Q: The target is Tax1-binding protein 3: MSYIPGQPLTAVVQRVEIHKLRQGENLILGFSIGGGIDQDPTQNPFSEDKTDKGIYVTRVTEGGPAEVAGLKMGDKIMQVNGWDMTMVTHDQARKRLTKKNEEVVRLLVTRHSLQEAVRQSMMS

The starting design is a 67-residue minibinder: GKREIEIILEKDEDGYYYVPLTLKEGNSSEFLKQVEKKTRRAALKALREFVEEYRGKYRVKVKIEEN

The predicted pose of the binder on its target:
Amino acid sequence: MSYIPGQPLTAVVQRVEIHKLRQGENLILGFSIGGGIDQDPTQNPFSEDKTDKGIYVTRVTEGGPAEVAGLKMGDKIMQVNGWDMTMVTHDQARKRLTKKNEEVVRLLVTRHSLQEAVRQSMMS
Amino acid sequence: GKREIEIILEKDEDGYYYVPLTLKEGNSSEFLKQVEKKTRRAALKALREFVEEYRGKYRVKVKIEEN
Repeated sequence: MSYIPGQPLTAVVQRVEIHKLRQGENLILGFSIGGGIDQDPTQNPFSEDKTDKGIYVTRVTEGGPAEVAGLKMGDKIMQVNGWDMTMVTHDQARKRLTKKNEEVVRLLVTRHSLQEAVRQSMMS
Repeated sequence: GKREIEIILEKDEDGYYYVPLTLKEGNSSEFLKQVEKKTRRAALKALREFVEEYRGKYRVKVKIEEN
């Protein structure tokens, strides 16, 4: 396989499938979010672009369903079950993550790959 | 310092009611739990029970969003 030299530092795309944990009548996700187009983007400690108003993961509960699914703190949420998350308010993001009858939440996230970026720079 | 619990009663397009709870702290929202109910009466009962569970521990904000 060949490398593609000169690629910019980019986020790695990940697909994460969270099976909500049912405890009695309650459904549990096990993570927290920040961001949204109605929020101050400079409060995002994970972004390199401080104008990025996207939705990001602020915390993942240890041992919870999001951690089991491979979600990581700092992930930028691009889609939830096919719904766009890149240009939404904070509350719109909450609504899409907490919708009825979505016991399985399929996320498309981007994750800054420091390890991949370092590996690529060493090869150029 | 005290954090805020937001409890929302929502009606979805299929006629079911949701009562999601989020813990808000600074710029972050944690999804604590949610319940689903077939009737508005049951959803309101769940909402009131959640308020009683968290009042006195947190500042509680309640929202009703029915469309």

How does it sit?

A: Every structure and binding effect here is computed, not measured. The binder's third strand pairs with the target's backbone at L27, F31 and I33. Binder F31 lies among target L29, F31, I33, R94, L97 and T98, while acidic binder residues form salt bridges with target R59, R94, K95 and K100.

Q: The first trial is E6L. Binder E6, on the first strand, sits near target D91, also negative. Is the variant expected to keep, gain or lose binding?

A: It is likely to gain, and becomes the incumbent, the best design so far. Leucine only grazes target D91 and R94, so the benefit probably comes from relieving repulsion.

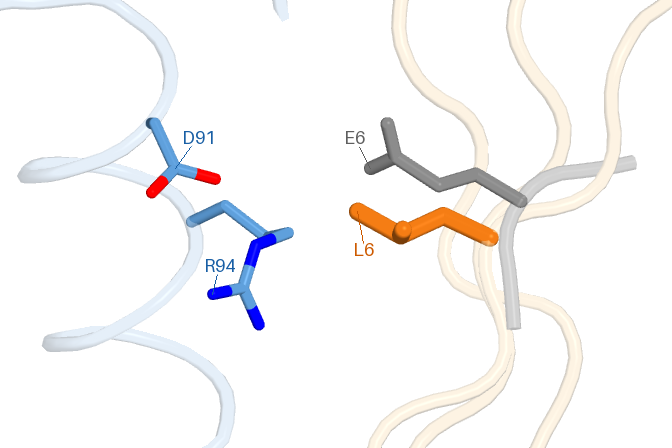
E6L near target D91 and R94, with the old side chain gray, the new one orange and target residues blue. Throughout, dashed lines are the polar contacts of just the one model drawn; the text goes by what most predictions agree on, which may be fewer bonds.

Q: Binder T22, on the second strand, rests against target R94. Could T22N weaken the interaction?

A: Yes, it is predicted to weaken greatly, with no reliable placement of the binder. Threonine's branched side chain favors strands and offers a methyl group for packing; asparagine may fail on either count.

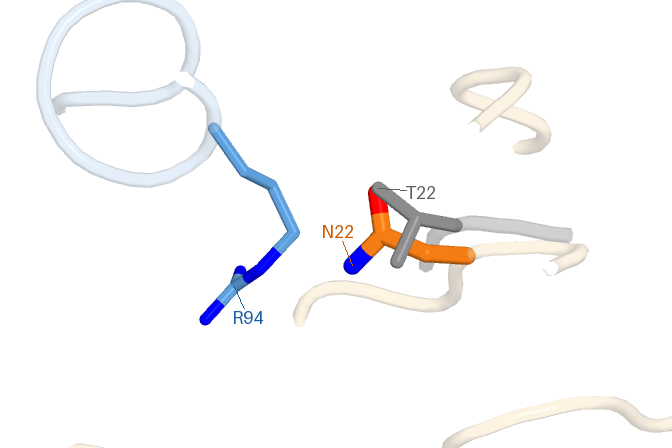
T22N beside target R94.

Q: Binder N27, in a loop, brushes the target around G34, G35 and Q43. Binder Q34, on the third strand, pairs with target L27 and hydrogen-bonds to the T98 backbone. Does N27Y with Q34R retain less affinity than the incumbent?

A: Yes, far less is predicted. Tyrosine hydrogen-bonds to target G35 and N44, and arginine keeps the T98 bond and reaches K100. But the binder shifts, losing backbone pairing at target L27 and F31. That probably outweighs the additions, though neither mutation can be blamed separately.

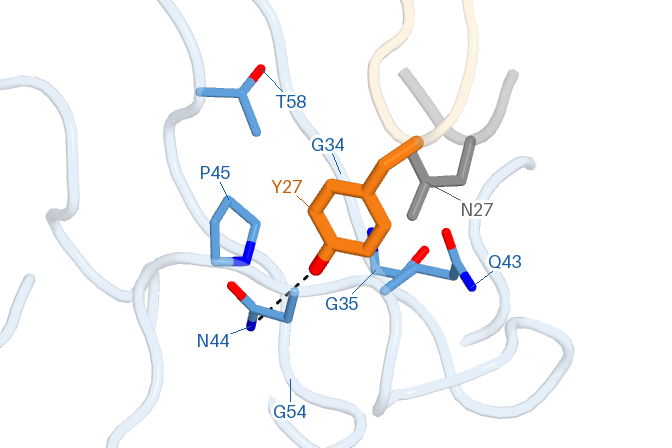
N27Y among target G34, G35, Q43, N44, P45 and T58.

Q: Binder F31 fills its pocket and pairs with the backbone of target F31. Is the binder improved by F31P?

A: It appears not; predicted binding falls sharply, and no dependable complex emerges. Proline lacks both the aromatic ring and the backbone NH used in strand pairing, and either loss could matter.

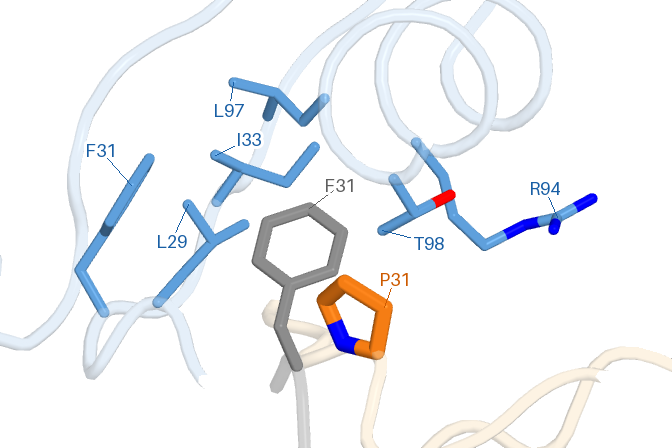
F31P at the pocket of target L29, F31, I33, R94, L97 and T98.

Q: Binder Y17, on the second strand, makes no lasting target contact, whereas binder F31 occupies the pocket. Can Y17F with F31Y be regarded as beneficial?

A: No, the pair is computed to be strongly detrimental, leaving the binder's position uncertain. A hydroxyl may fit poorly in that largely nonpolar pocket, although Y17F could also contribute.

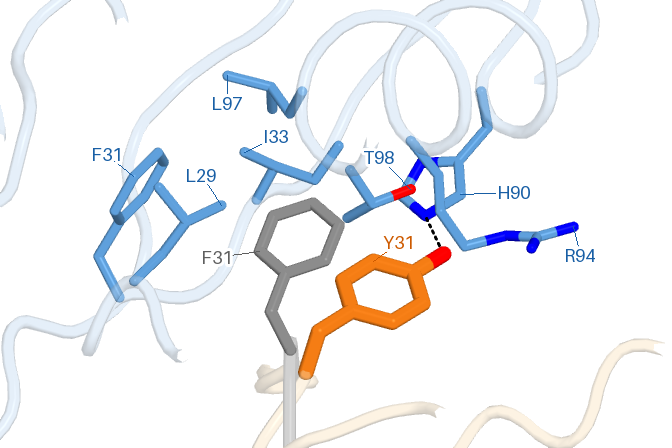
F31Y among target L29, F31, I33, H90, R94, L97 and T98.

Q: Binder E36, on the third strand, lies against target K100. Does E36N damage the interface?

A: No, it likely benefits binding, and joins E6L in the incumbent. Asparagine still lies against K100. The contacts do not explain why dropping a negative charge beside a lysine helps.

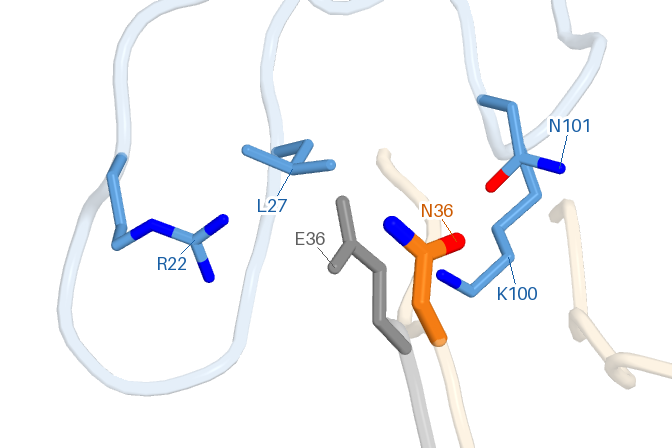
E36N near target R22, L27, K100 and N101.

Q: Binder Q34 now nestles against target L27 and T98, pairing with the former and hydrogen-bonding to the latter's backbone. Should Q34L keep, gain or lose binding?

A: It is likely to lose a great deal. Leucine preserves the packing and pairing, but its side chain cannot hydrogen-bond, suggesting that nonpolar bulk is not enough here. Binder D12 and D14 also let go of target N101, while binder Y18 moves onto it.

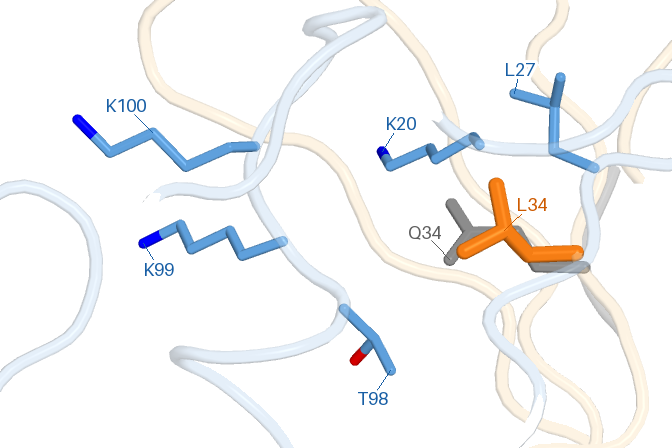
Q34L among target K20, L27, T98, K99 and K100.

Q: Could Q34H, replacing the same glutamine between target L27 and T98, weaken the interaction?

A: Yes, it likely does, though less than leucine. Histidine keeps the packing and pairing and hydrogen-bonds to target K20, but misses the T98 backbone. Polarity may compensate partly, with glutamine's flexible amide fitting better.

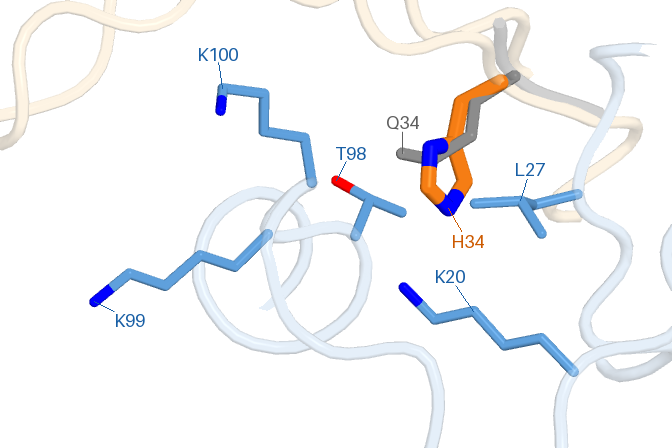
Q34H among target K20, L27, T98, K99 and K100.

Q: Binder D12, on the first strand, hydrogen-bonds to target N101. Does D12A retain less affinity than the incumbent?

A: Yes, much less is expected. Alanine makes no lasting contact, and the bonds from binder D14 to target N101 and binder N27 to target Q43 also vanish. Aspartate may help organize the adjoining binder loop, or suit the positive charge of target K99 and K100.

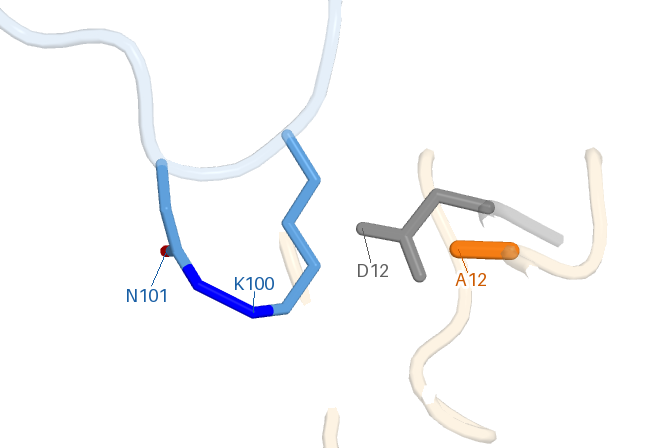
D12A near target K100 and N101.

Q: On the binder's third strand, F31 sits in its pocket and K33 leans on target N26. Is the binder improved by F31L with K33Y?

A: It appears not; modelled binding is far worse, without a trustworthy arrangement of the chains. Leucine is nonpolar but may fill the pocket less well than a flat ring. Its effect cannot be separated from that of K33Y.

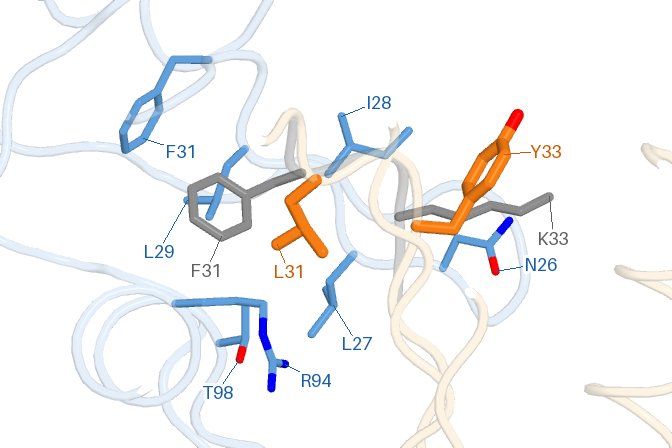
F31L and K33Y near target N26, L27, L29, F31, R94 and T98.

Q: Binder E13, in a loop, has no persistent target contact. Binder S28, on the third strand, hydrogen-bonds to target T58 and the I33 backbone. Can E13I with S28L be regarded as beneficial?

A: No, the pair is predicted to be very detrimental, and the binder finds no convincing position. Losing serine's small, hydrogen-bonding side chain is a plausible cause, but E13I may share responsibility.

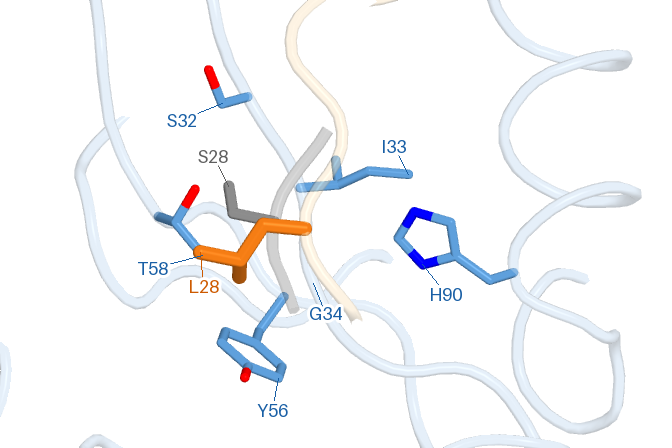
S28L among target S32, I33, G34, Y56, T58 and H90.

Q: What about S28L with E30T? That replaces the same serine, plus a third-strand glutamate salt-bridged to target R59. Is the interface damaged?

A: Yes, binding likely suffers. Leucine only skims target I33, T58 and their neighbors, while threonine hydrogen-bonds to target S32 instead of reaching R59. Both S28L trials are consistent with a need for serine, but neither isolates it.

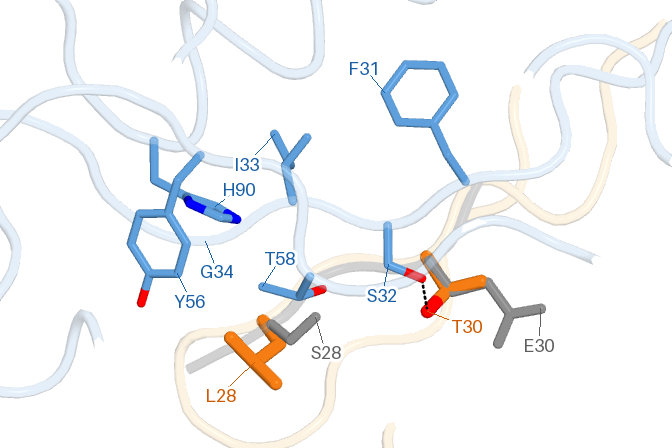
S28L and E30T near target F31, S32, I33, Y56, T58 and H90.

Q: F31H puts a different ring where binder F31 contacts target L29, F31, I33, R94, L97 and T98. Is it expected to keep, gain or lose binding?

A: A large loss is likely. Histidine retains only the T98 contact, and the backbone pairing there disappears. New salt bridges from binder D12 and D14 to target K100 do not compensate. A smaller, polar ring seems ill suited to this pocket.

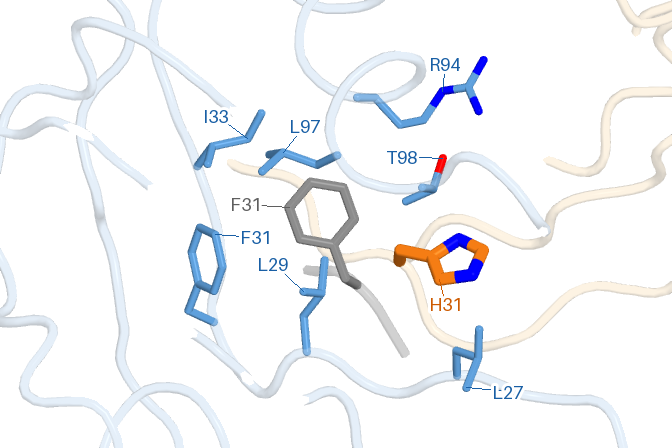
F31H among target L27, L29, F31, I33, R94, L97 and T98.

Q: Binder Y16, on the second strand, rests on target K100, and binder E30 pairs with target R59. Could Y16K with E30Y weaken the interaction?

A: Unlikely; the pair is predicted to strengthen it, and both mutations enter the incumbent. Lysine makes no lasting contact, but tyrosine spreads over target G30, F31, S32 and R59 and hydrogen-bonds to T61. Binder E25 also gains a bond to target S32. The ring's broad contact is the likelier cause, though it is not tested alone. Binder D12 and D14 lose their bonds to target N101, so those bonds alone may not explain the D12A result.

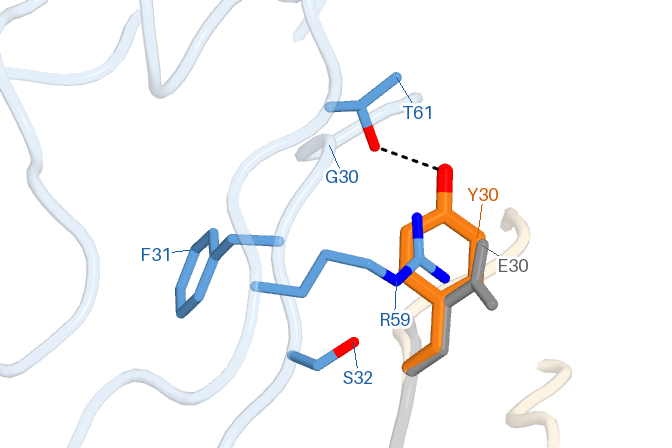
E30Y beside target G30, F31, S32, R59 and T61.

Q: Binder E10, on the first strand, forms a salt bridge with target R94. Does E10F retain less affinity than the incumbent?

A: Yes, less is predicted. Phenylalanine settles against target K95, while binder E25 and Q34 lose their bonds to target S32 and T98. The new packing apparently cannot replace a complementary charge on this basic face of the helix.

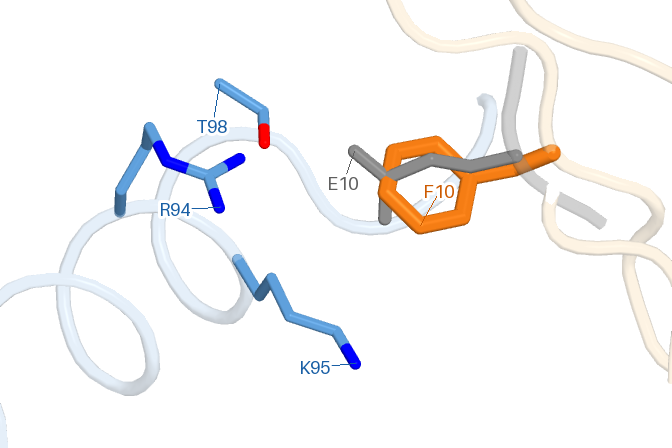
E10F near target R94, K95 and T98.

Q: Binder K37, on the third strand, forms a salt bridge with target E25. Is the binder improved by K37R?

A: It appears not; predicted binding is about the same, and the incumbent stays. Arginine makes the same salt bridge, suggesting that either positive side chain serves.

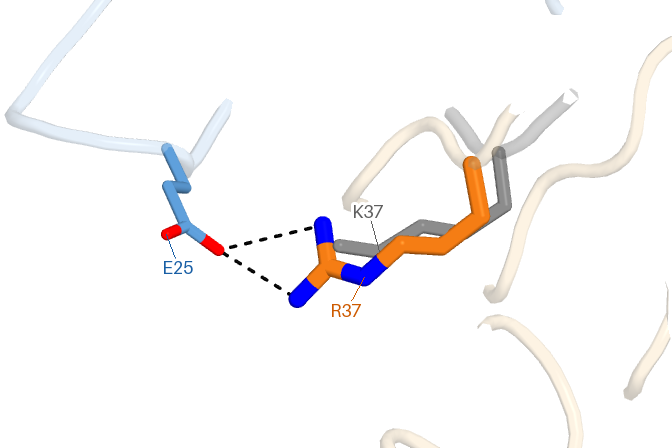
K37R beside target E25.

Q: Which design is best overall?

A: The one carrying E6L, Y16K, E30Y and E36N. It has a confidently modelled interface and is predicted to bind far better than the start.

Its sequence is: GKREILIILEKDEDGKYYVPLTLKEGNSSYFLKQVNKKTRRAALKALREFVEEYRGKYRVKVKIEEN

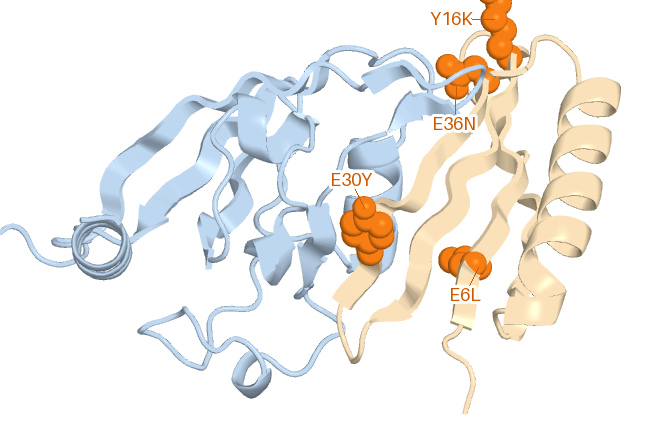
The whole final complex, with the target pale blue, the binder pale orange and side chains that differ from the start as orange spheres.

Q: What does this target want from a binder?

A: The predictions favor a strand paired with target L27, F31 and I33, with phenylalanine at binder position 31 filling the pocket. Along that strand they favor glutamine at 34 bonding to the target's T98 backbone, asparagine at 36, and lysine or arginine at 37 facing target E25. Serine at 28 near target T58 and tyrosine at 30 against target R59 also look preferable, though that evidence comes from paired mutations.

Elsewhere in the binder, they favor glutamate at 10 and threonine at 22 against target R94, aspartate over alanine at 12, and uncharged leucine at 6. They disfavor a negative charge beside target D91, proline or polar rings in the pocket, and added contacts that come at the cost of strand pairing or well-placed polar interactions.